User: How does this 68-residue minibinder sit on its target, a TetR/AcrR family transcriptional regulator from Kordiimonadaceae?

Target: MAQKNYSPKASEILDVAETHMRKGGFDAISFRDLATAVGVKSASVHYHFPAKTDLGQAVVARYRERILAALGDPTDKRTLASKLKLLFSVYTAALEQGDSVCLCAQLGAEARYLPEDVAAEVELFFSAMVGWTSDAFLQQTAPTKANKLAAHIISSLQGAMVLSVATGSNLHLKNTQNLLAEFVEAKL

Starting design: GATPESEAEYKRLFKEARKKIRGLKEDVDDDEDAAKNAKARWQKFKADIAEIQKDLDKIRAFRNKHLQ

The two are predicted to dock like this:
């Protein structure tokens, strides 16, 4: 149960829902719009995802699983620099492809207004990202410091994404990534 | 159907699940062997995430059965 396999139709619905949520948050989900985009009746969408909350939860959980799979095992033999470069590339790709990291930046900003089910998935996503990053540091520092560095890095990347989207430029993300790389080199 | 009792139980279940999420990677006394145990620590972290996801799935089922 750690990773769900969705049918081809459910996956299509999730792909479109993710795109809509990235642009307009949880409120952007419309079963009518999803049905039209996928070429089915609304009843088919309801069959796969009975409520909007079910769909929102599934979008966020699947996104977490996809990102963690792309990042791989943080404790493997890759260098810390290589692991950070990979983490950075996830953010760069998200910005270039339409702000997909802004999915959880967007939803995080809405957290107090999200259904608790969706808010919990968003919280779990950020905990997973910080945890992955923290474990990437364990060959260089102790767990307490690794956790603090990881939280700082994720916070900085999320903030840089918000600024980059708001200004229509990748400059804030690029500059933040460069400074984070320098910070990690100086600290370790 | 939604009742005061079922809504209270739903909120209680979420409070417990979110406490588990906040407990992931809590700062405690440093482990001198963390680097040596890094793979096992990562596997436990992934397992804890999977268990929390199971909890969230059960809460969703509760909501769908009792709060619709």
């Amino acid at each position: 149960m750690a990773q769900k396999n969705y049918s081809p139709k459910a996956s299509e619905i999730l792909d479109v829902a993710e795109t809509h949520m990235r642009k307009g948050g949880f409120d952007a989900i419309s079963f009518r719009d999803l049905a039209t985009a996928v070429g089915v009746k609304s009843a088919s969408v309801h069959y796969h995802f009975p409520a909007k909350t079910d769909l929102g939860q599934a979008v966020v959980a699947r996104y977490r699983e996809r990102i963690l799979a792309a990042l791989g095992d943080p404790t493997d033999k890759r260098t810390l620099a290589s692991k950070l470069k990979l983490l950075f590339s996830v953010y760069t790709a998200a910005l270039e492809q339409g702000d997909s990291v802004c999915l959880c930046a967007q939803l995080g900003a809405e957290a107090r207004y999200l259904p608790e089910d969706v808010a919990a998935e968003v919280e779990l996503f950020f905990s997973a990202m910080v945890g992955w990053t923290s474990d990437a540091f364990l060959q260089q520092t102790a767990p307490t410091k690794a956790n603090k560095l990881a939280a700082h890095i994720i916070s900085s990347l999320q903030g840089a994404m918000v600024l980059s989207v708001a200004t229509g430029s990748n400059l804030h993300l690029k500059n933040t990534q460069n400074l984070l790389a320098e910070f990690v080199e100086a600290k370790l | 159907g939604a009742t005061p009792e079922s809504e209270a139980e739903y909120k209680r279940l979420f409070k417990e699940a979110r406490k588990k999420i906040r407990g992931l990677k809590e700062d405690v006394d440093d482990d001198e062997d963390a680097a040596k145990n890094a793979k096992a620590r990562w596997q436990k972290f992934k397992a804890d995430i999977a268990e929390i996801q199971k909890d969230l799935d059960k809460i969703r089922a509760f909501r769908n059965k009792h709060l619709q």

Advisor: It lays two helices against a mostly helical surface. On the binder's first helix, Y10 and F14 meet target D117, while R18 and R22 form salt bridges with target E123. In the connecting loop, D30 hydrogen-bonds to target T144. Along the second helix, W42, F45 and I49 cover a patch including target L124, A128, G131 and W132, and R60 and R63 pair with target D54. All structures and outcomes here are computed, with no experimental backing.

User: True or false: with D57F, the binder no longer binds as well as the starting design.

Advisor: False; it is predicted to bind better. D57, on the binder's second helix, puts a negative charge near target E121. Phenylalanine finds no lasting contact, so the gain probably comes from removing that repulsion, even though binder R63 loses its hydrogen bond to target Q57. This variant becomes the working design.

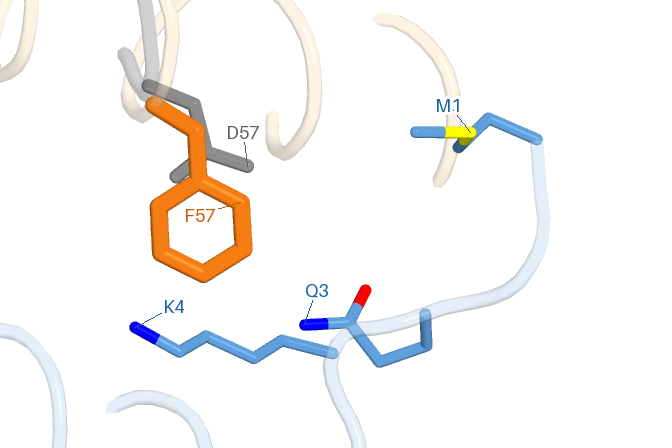
D57F, with the old side chain gray, the new one orange, and target M1, Q3 and K4 blue. In every panel, a dashed line is a polar contact in that particular model; only those that persist from model to model count as bonds in the text.

User: Is it correct to say that R60K outperforms the working design?

Advisor: No; predicted performance is on par. Late in the second helix, arginine rests against target D54 and Q57 and forms a salt bridge with D54. Lysine keeps only the packing against D54, suggesting that this particular bridge is dispensable. R60 stays.

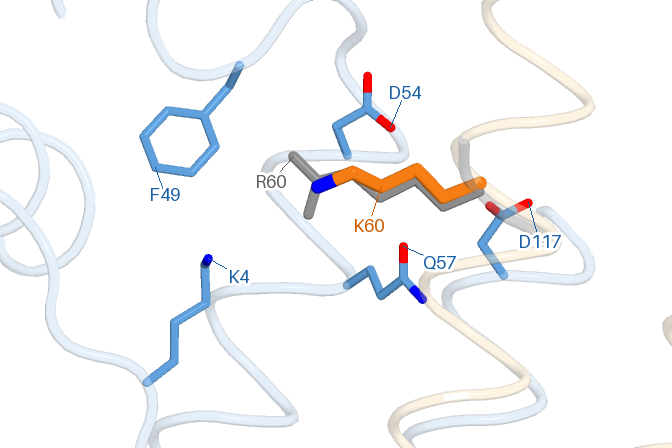
R60K beside target D54, Q57 and D117.

User: Imagine the working design with only F14M changed. How would its affinity compare?

Advisor: Its predicted affinity is higher. On the first helix, phenylalanine lies against target E116, D117 and A120. Methionine gives up A120, while binder Y10 gains packing on target D117 and binder R18 on target A119. Binder K25 loses a backbone hydrogen bond to target N147. A flexible side chain may let this helix settle more comfortably. F14M is carried forward.

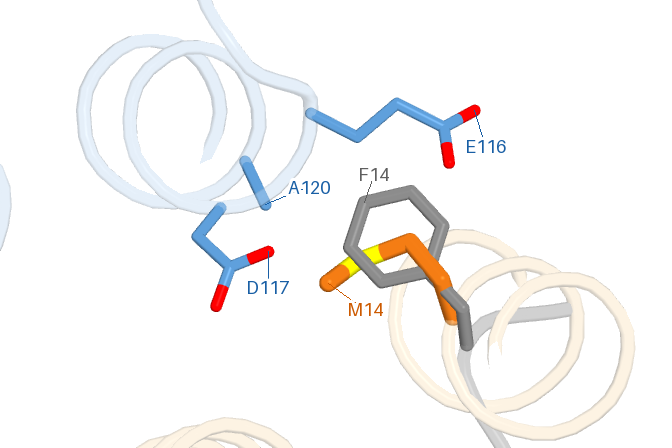
F14M with target E116, D117 and A120.

User: Report the expected outcome of F45R.

Advisor: Binding is likely to be greatly impaired. F45, midway along the second helix, covers target A128 and G131, small residues that leave room for a flat ring. Arginine keeps G131 and forms a salt bridge with target D135, but leaves A128. Binder W42 also loses its contact with D135, and binder A35 its hold on target Q139. The new charge pair apparently cannot repay the disrupted packing, so F45 stays.

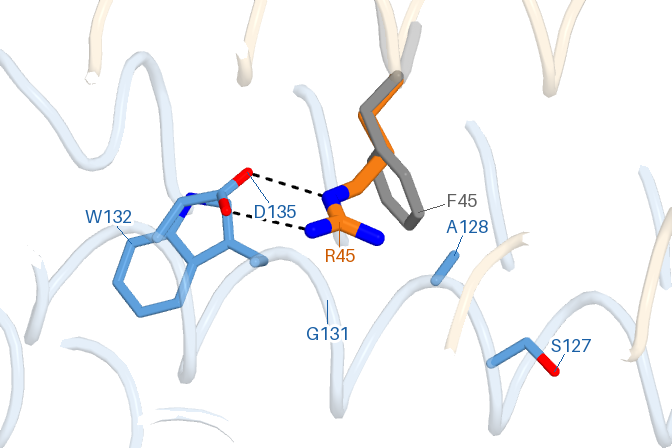
F45R among target A128, G131 and D135.

User: Would W42Y help or hurt the interaction?

Advisor: It hurts badly in the prediction. This second-helix tryptophan spans target P74, W132 and D135. With tyrosine, the binder cannot be placed reliably, so its new contacts are unknown. The smaller ring plausibly fails to fill the space that tryptophan occupies. W42 is retained.

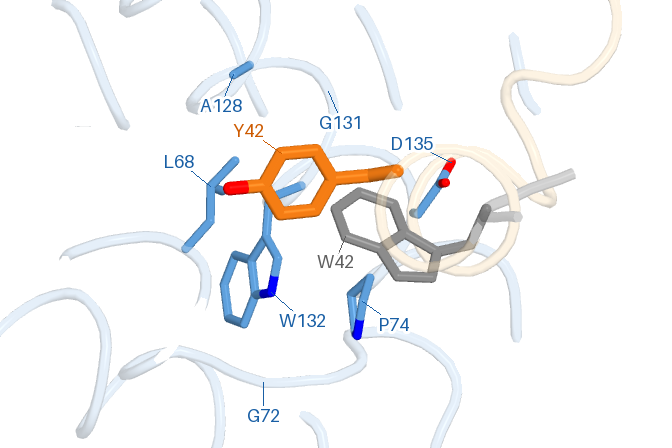
W42Y laid onto the earlier design's pose, near target P74, W132 and D135.

User: Is binding worse or better with F45Y?

Advisor: Far worse, as modelled, and no dependable bound arrangement emerges. Tyrosine adds only a hydroxyl to the ring that covers target A128 and G131. That snug site may offer neither room nor a hydrogen-bond partner for it. The mutation is dropped.

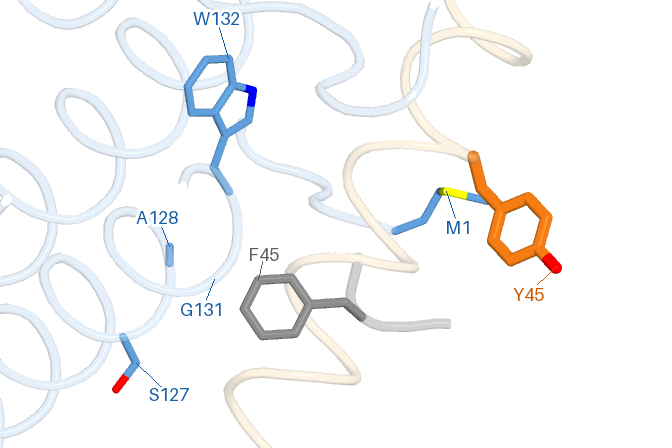
F45Y laid onto the earlier design's pose, near target A128, G131 and W132.

User: True or false: with R41E, the binder no longer binds as well as the working design.

Advisor: True; predicted binding is much weaker. R41, on the second helix, only grazes target D135, L138 and P143, and the glutamate variant has no trustworthy placement. Such light contacts hardly explain the loss, but putting a negative charge near D135 could introduce repulsion. R41 stays.

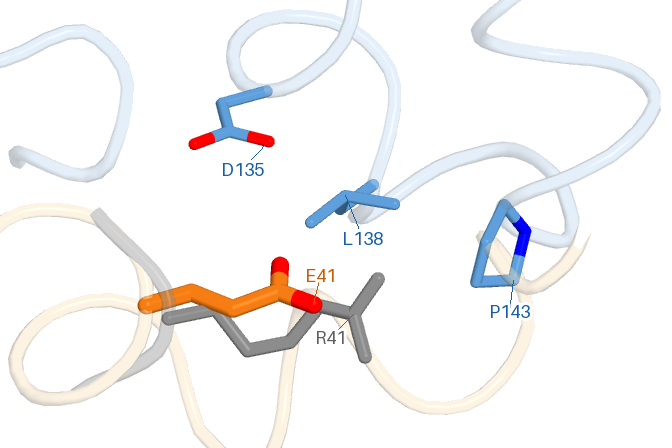
R41E laid onto the earlier design's pose, with target D135, L138 and P143.

User: Is it correct to say that A50P outperforms the working design?

Advisor: No; it is predicted to underperform. A50 has no stable target contact, and proline merely brushes target M1. Binder K25 gains a salt bridge to target D135 and binder I49 meets target R64, but binder A35 loses packing on target Q139. Proline interrupts backbone hydrogen bonding and probably distorts the second helix, so alanine remains.

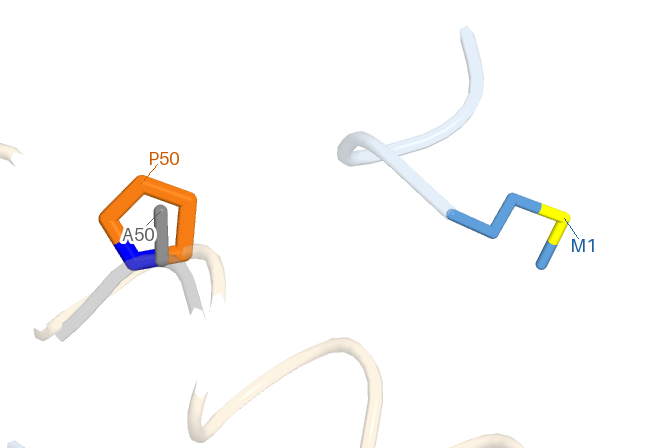
A50P with target M1.

User: Imagine a version differing only by Q68V. How would its affinity compare?

Advisor: Expected affinity is roughly unchanged. The binder's terminal glutamine lightly touches target A51 and D54. Valine holds no steady contact, while binder D30 gains packing on target T144. This tail seems to contribute little, and Q68 stays.

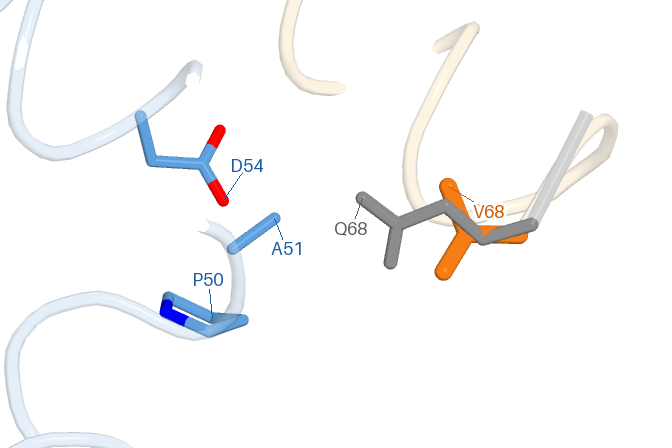
Q68V near target P50, A51 and D54.

User: Report the expected outcome of K39R.

Advisor: Binding is likely to be severely impaired. In this round, both lysine and arginine at this second-helix position just skim target T75, so the contacts do not explain the result. Lysine pairs with target D73 in the starting design, and the bulkier arginine might suit that neighbourhood poorly, but this is speculation. K39 is kept.

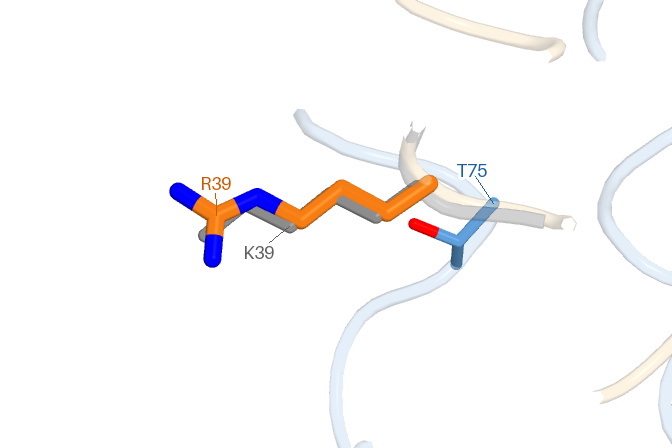
K39R beside target T75.

User: Would F45I help or hurt?

Advisor: It is predicted to hurt greatly, leaving no credible docked structure. Isoleucine is hydrophobic, but its short, branched shape probably cannot reproduce the ring's cover over target A128 and G131. Taken with arginine and tyrosine, this suggests the site needs both flatness and nonpolar character. F45 remains.

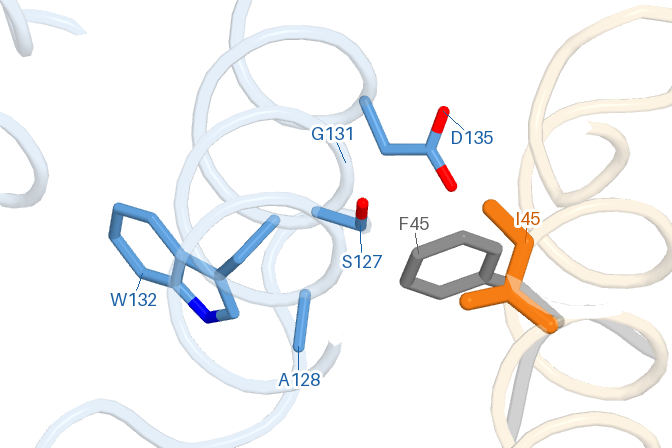
F45I with target A128, G131 and W132.

User: Is binding worse or better with Y10F?

Advisor: Neither; computed binding is about the same. Y10, on the first helix, both leans on target D117 and hydrogen-bonds to it. Phenylalanine preserves the packing without the bond, so the hydroxyl appears to add little. The working design keeps Y10.

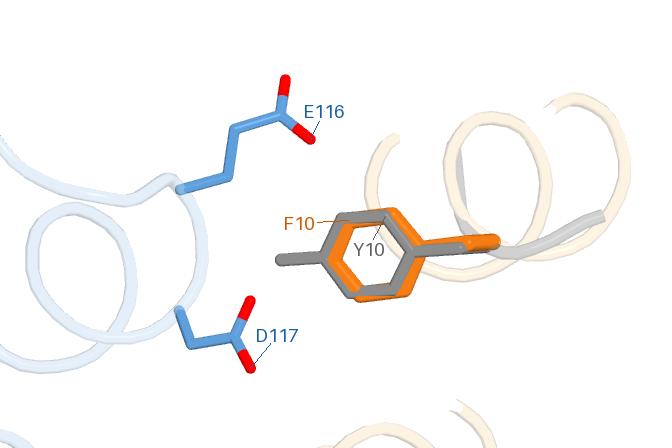
Y10F beside target E116 and D117.

User: True or false: with A35L, the binder no longer binds as well as the working design.

Advisor: True; it is predicted to bind far less well. Early in the second helix, A35 nestles against target Q139 and makes a backbone hydrogen bond to it. The leucine variant's position on the target is uncertain. Such a close approach probably leaves no room for a larger side chain, and A35 stays.

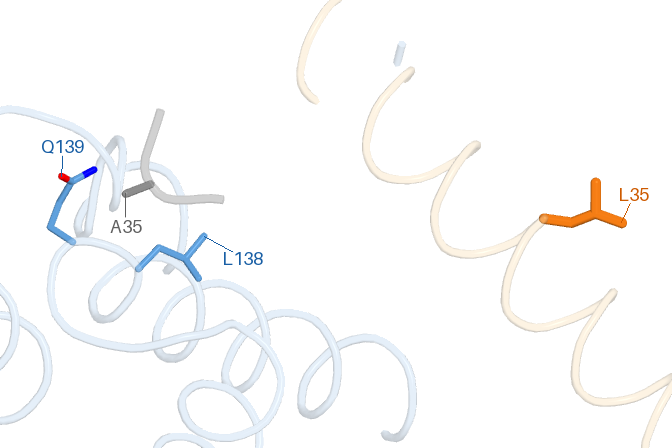
A35L laid onto the earlier design's pose, by target L138 and Q139.

User: Is it correct to say that K25N outperforms the working design?

Advisor: Correct, according to the prediction. Near the end of the first helix, lysine at this stage simply rests on target S127. Asparagine hydrogen-bonds to the S127 backbone and to target N147, and packs against target V130. Binder L24 now meets S127, and binder V28 and D30 pack on target T144, although D30 leaves target A142. The shorter amide seems to seat the helix end and loop more closely. K25N joins the working design.

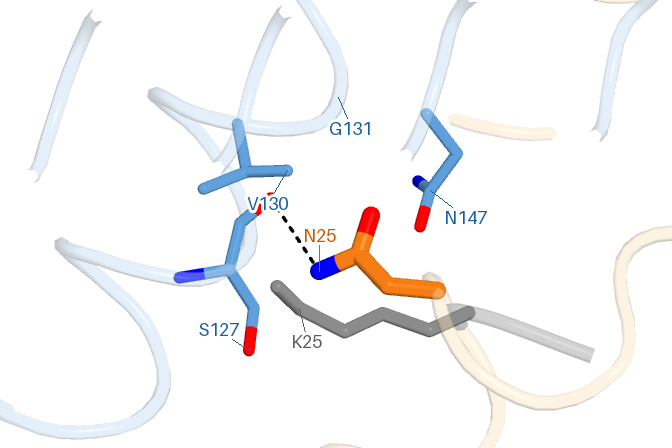
K25N among target S127, V130, G131 and N147.

User: Imagine changing only A38S. How would affinity compare?

Advisor: Modelled affinity is comparable. On the second helix, serine keeps alanine's packing against target T75 and L138 and adds a hydrogen bond to target Q139. However, binder V28 and D30 lose their packing on target T144, so the effects may cancel. A38 stays.

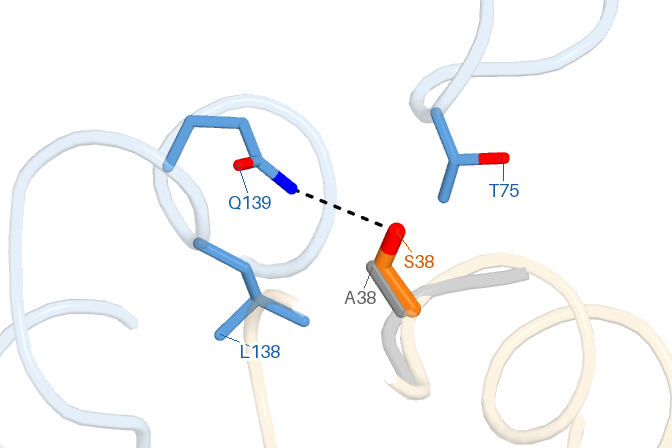
A38S with target T75, L138 and Q139.

User: Report the expected outcome of E7I.

Advisor: Binding is likely comparable. Neither side chain engages the target from this spot early in the first helix. Binder N25 picks up further contacts with target S127 and N147, without a clear benefit. The mutation is not carried forward.

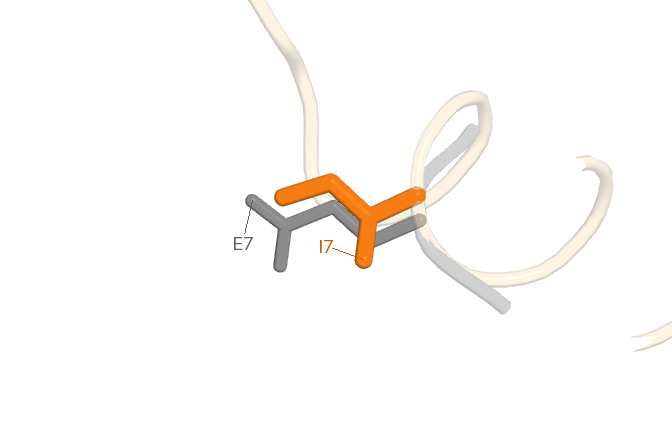
E7I, with no target residue close enough to be drawn.

User: Would M14H help or hurt?

Advisor: Neither, really, in the prediction. Histidine keeps methionine's contacts with target E116 and D117 and adds a hydrogen bond to D117. Binder Y10 gains packing on E116, and binder R18 on target E123. The new bond may do little more than replace one with water. M14 stays.

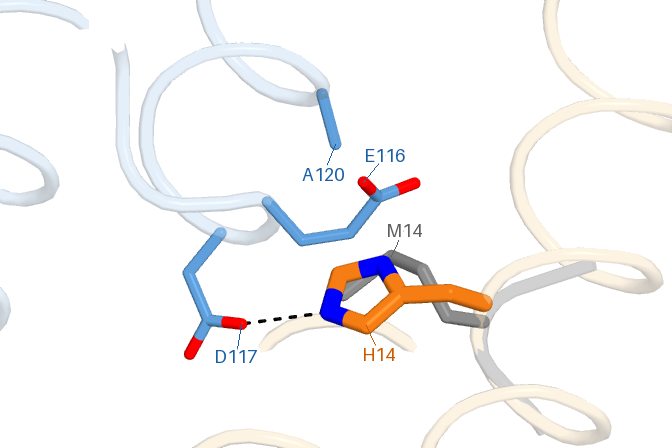
M14H beside target E116, D117 and A120.

User: Which design is best overall, and what does this target want from a binder?

Advisor: The best carries D57F+F14M+K25N. It is predicted to bind far better than the start, with a confidently modelled interface.

Final design: GATPESEAEYKRLMKEARKKIRGLNEDVDDDEDAAKNAKARWQKFKADIAEIQKDLFKIRAFRNKHLQ

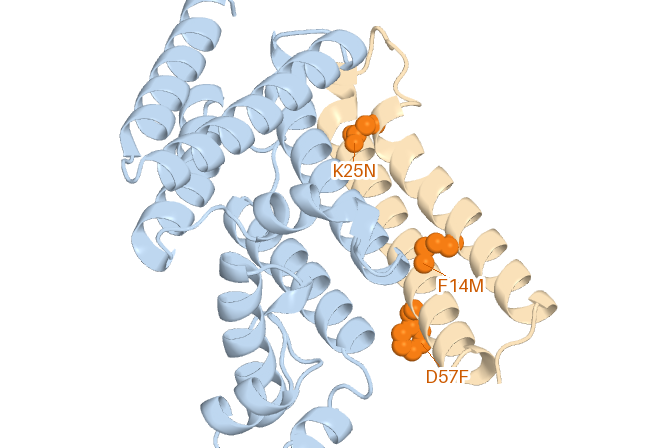
The whole final complex, with the target pale blue, the binder pale orange and the side chains that differ from the start as orange spheres.

The predictions favor a closely fitted aromatic core on the binder's second helix: tryptophan at 42 against target P74, W132 and D135, and phenylalanine at 45 over target A128 and G131. Beside it, they favor a small residue at 35, lysine at 39 and arginine at 41, though the reasons for the last two are less clear.

Around that core, they favor a short amide at binder position 25 to reach target S127 and N147, methionine or histidine at 14 against target E116 and D117, and an uncharged residue at 57, where only phenylalanine is tested. Binder positions 7, 10, 38, 60 and 68 tolerate the mutations tried, and an extra hydrogen bond does not by itself promise better predicted binding.

The changes to avoid are swapping the core aromatics, even for close relatives, adding bulk at 35, putting arginine at 39, placing acidic residues near target E121 or D135, and introducing proline into the middle of the second helix.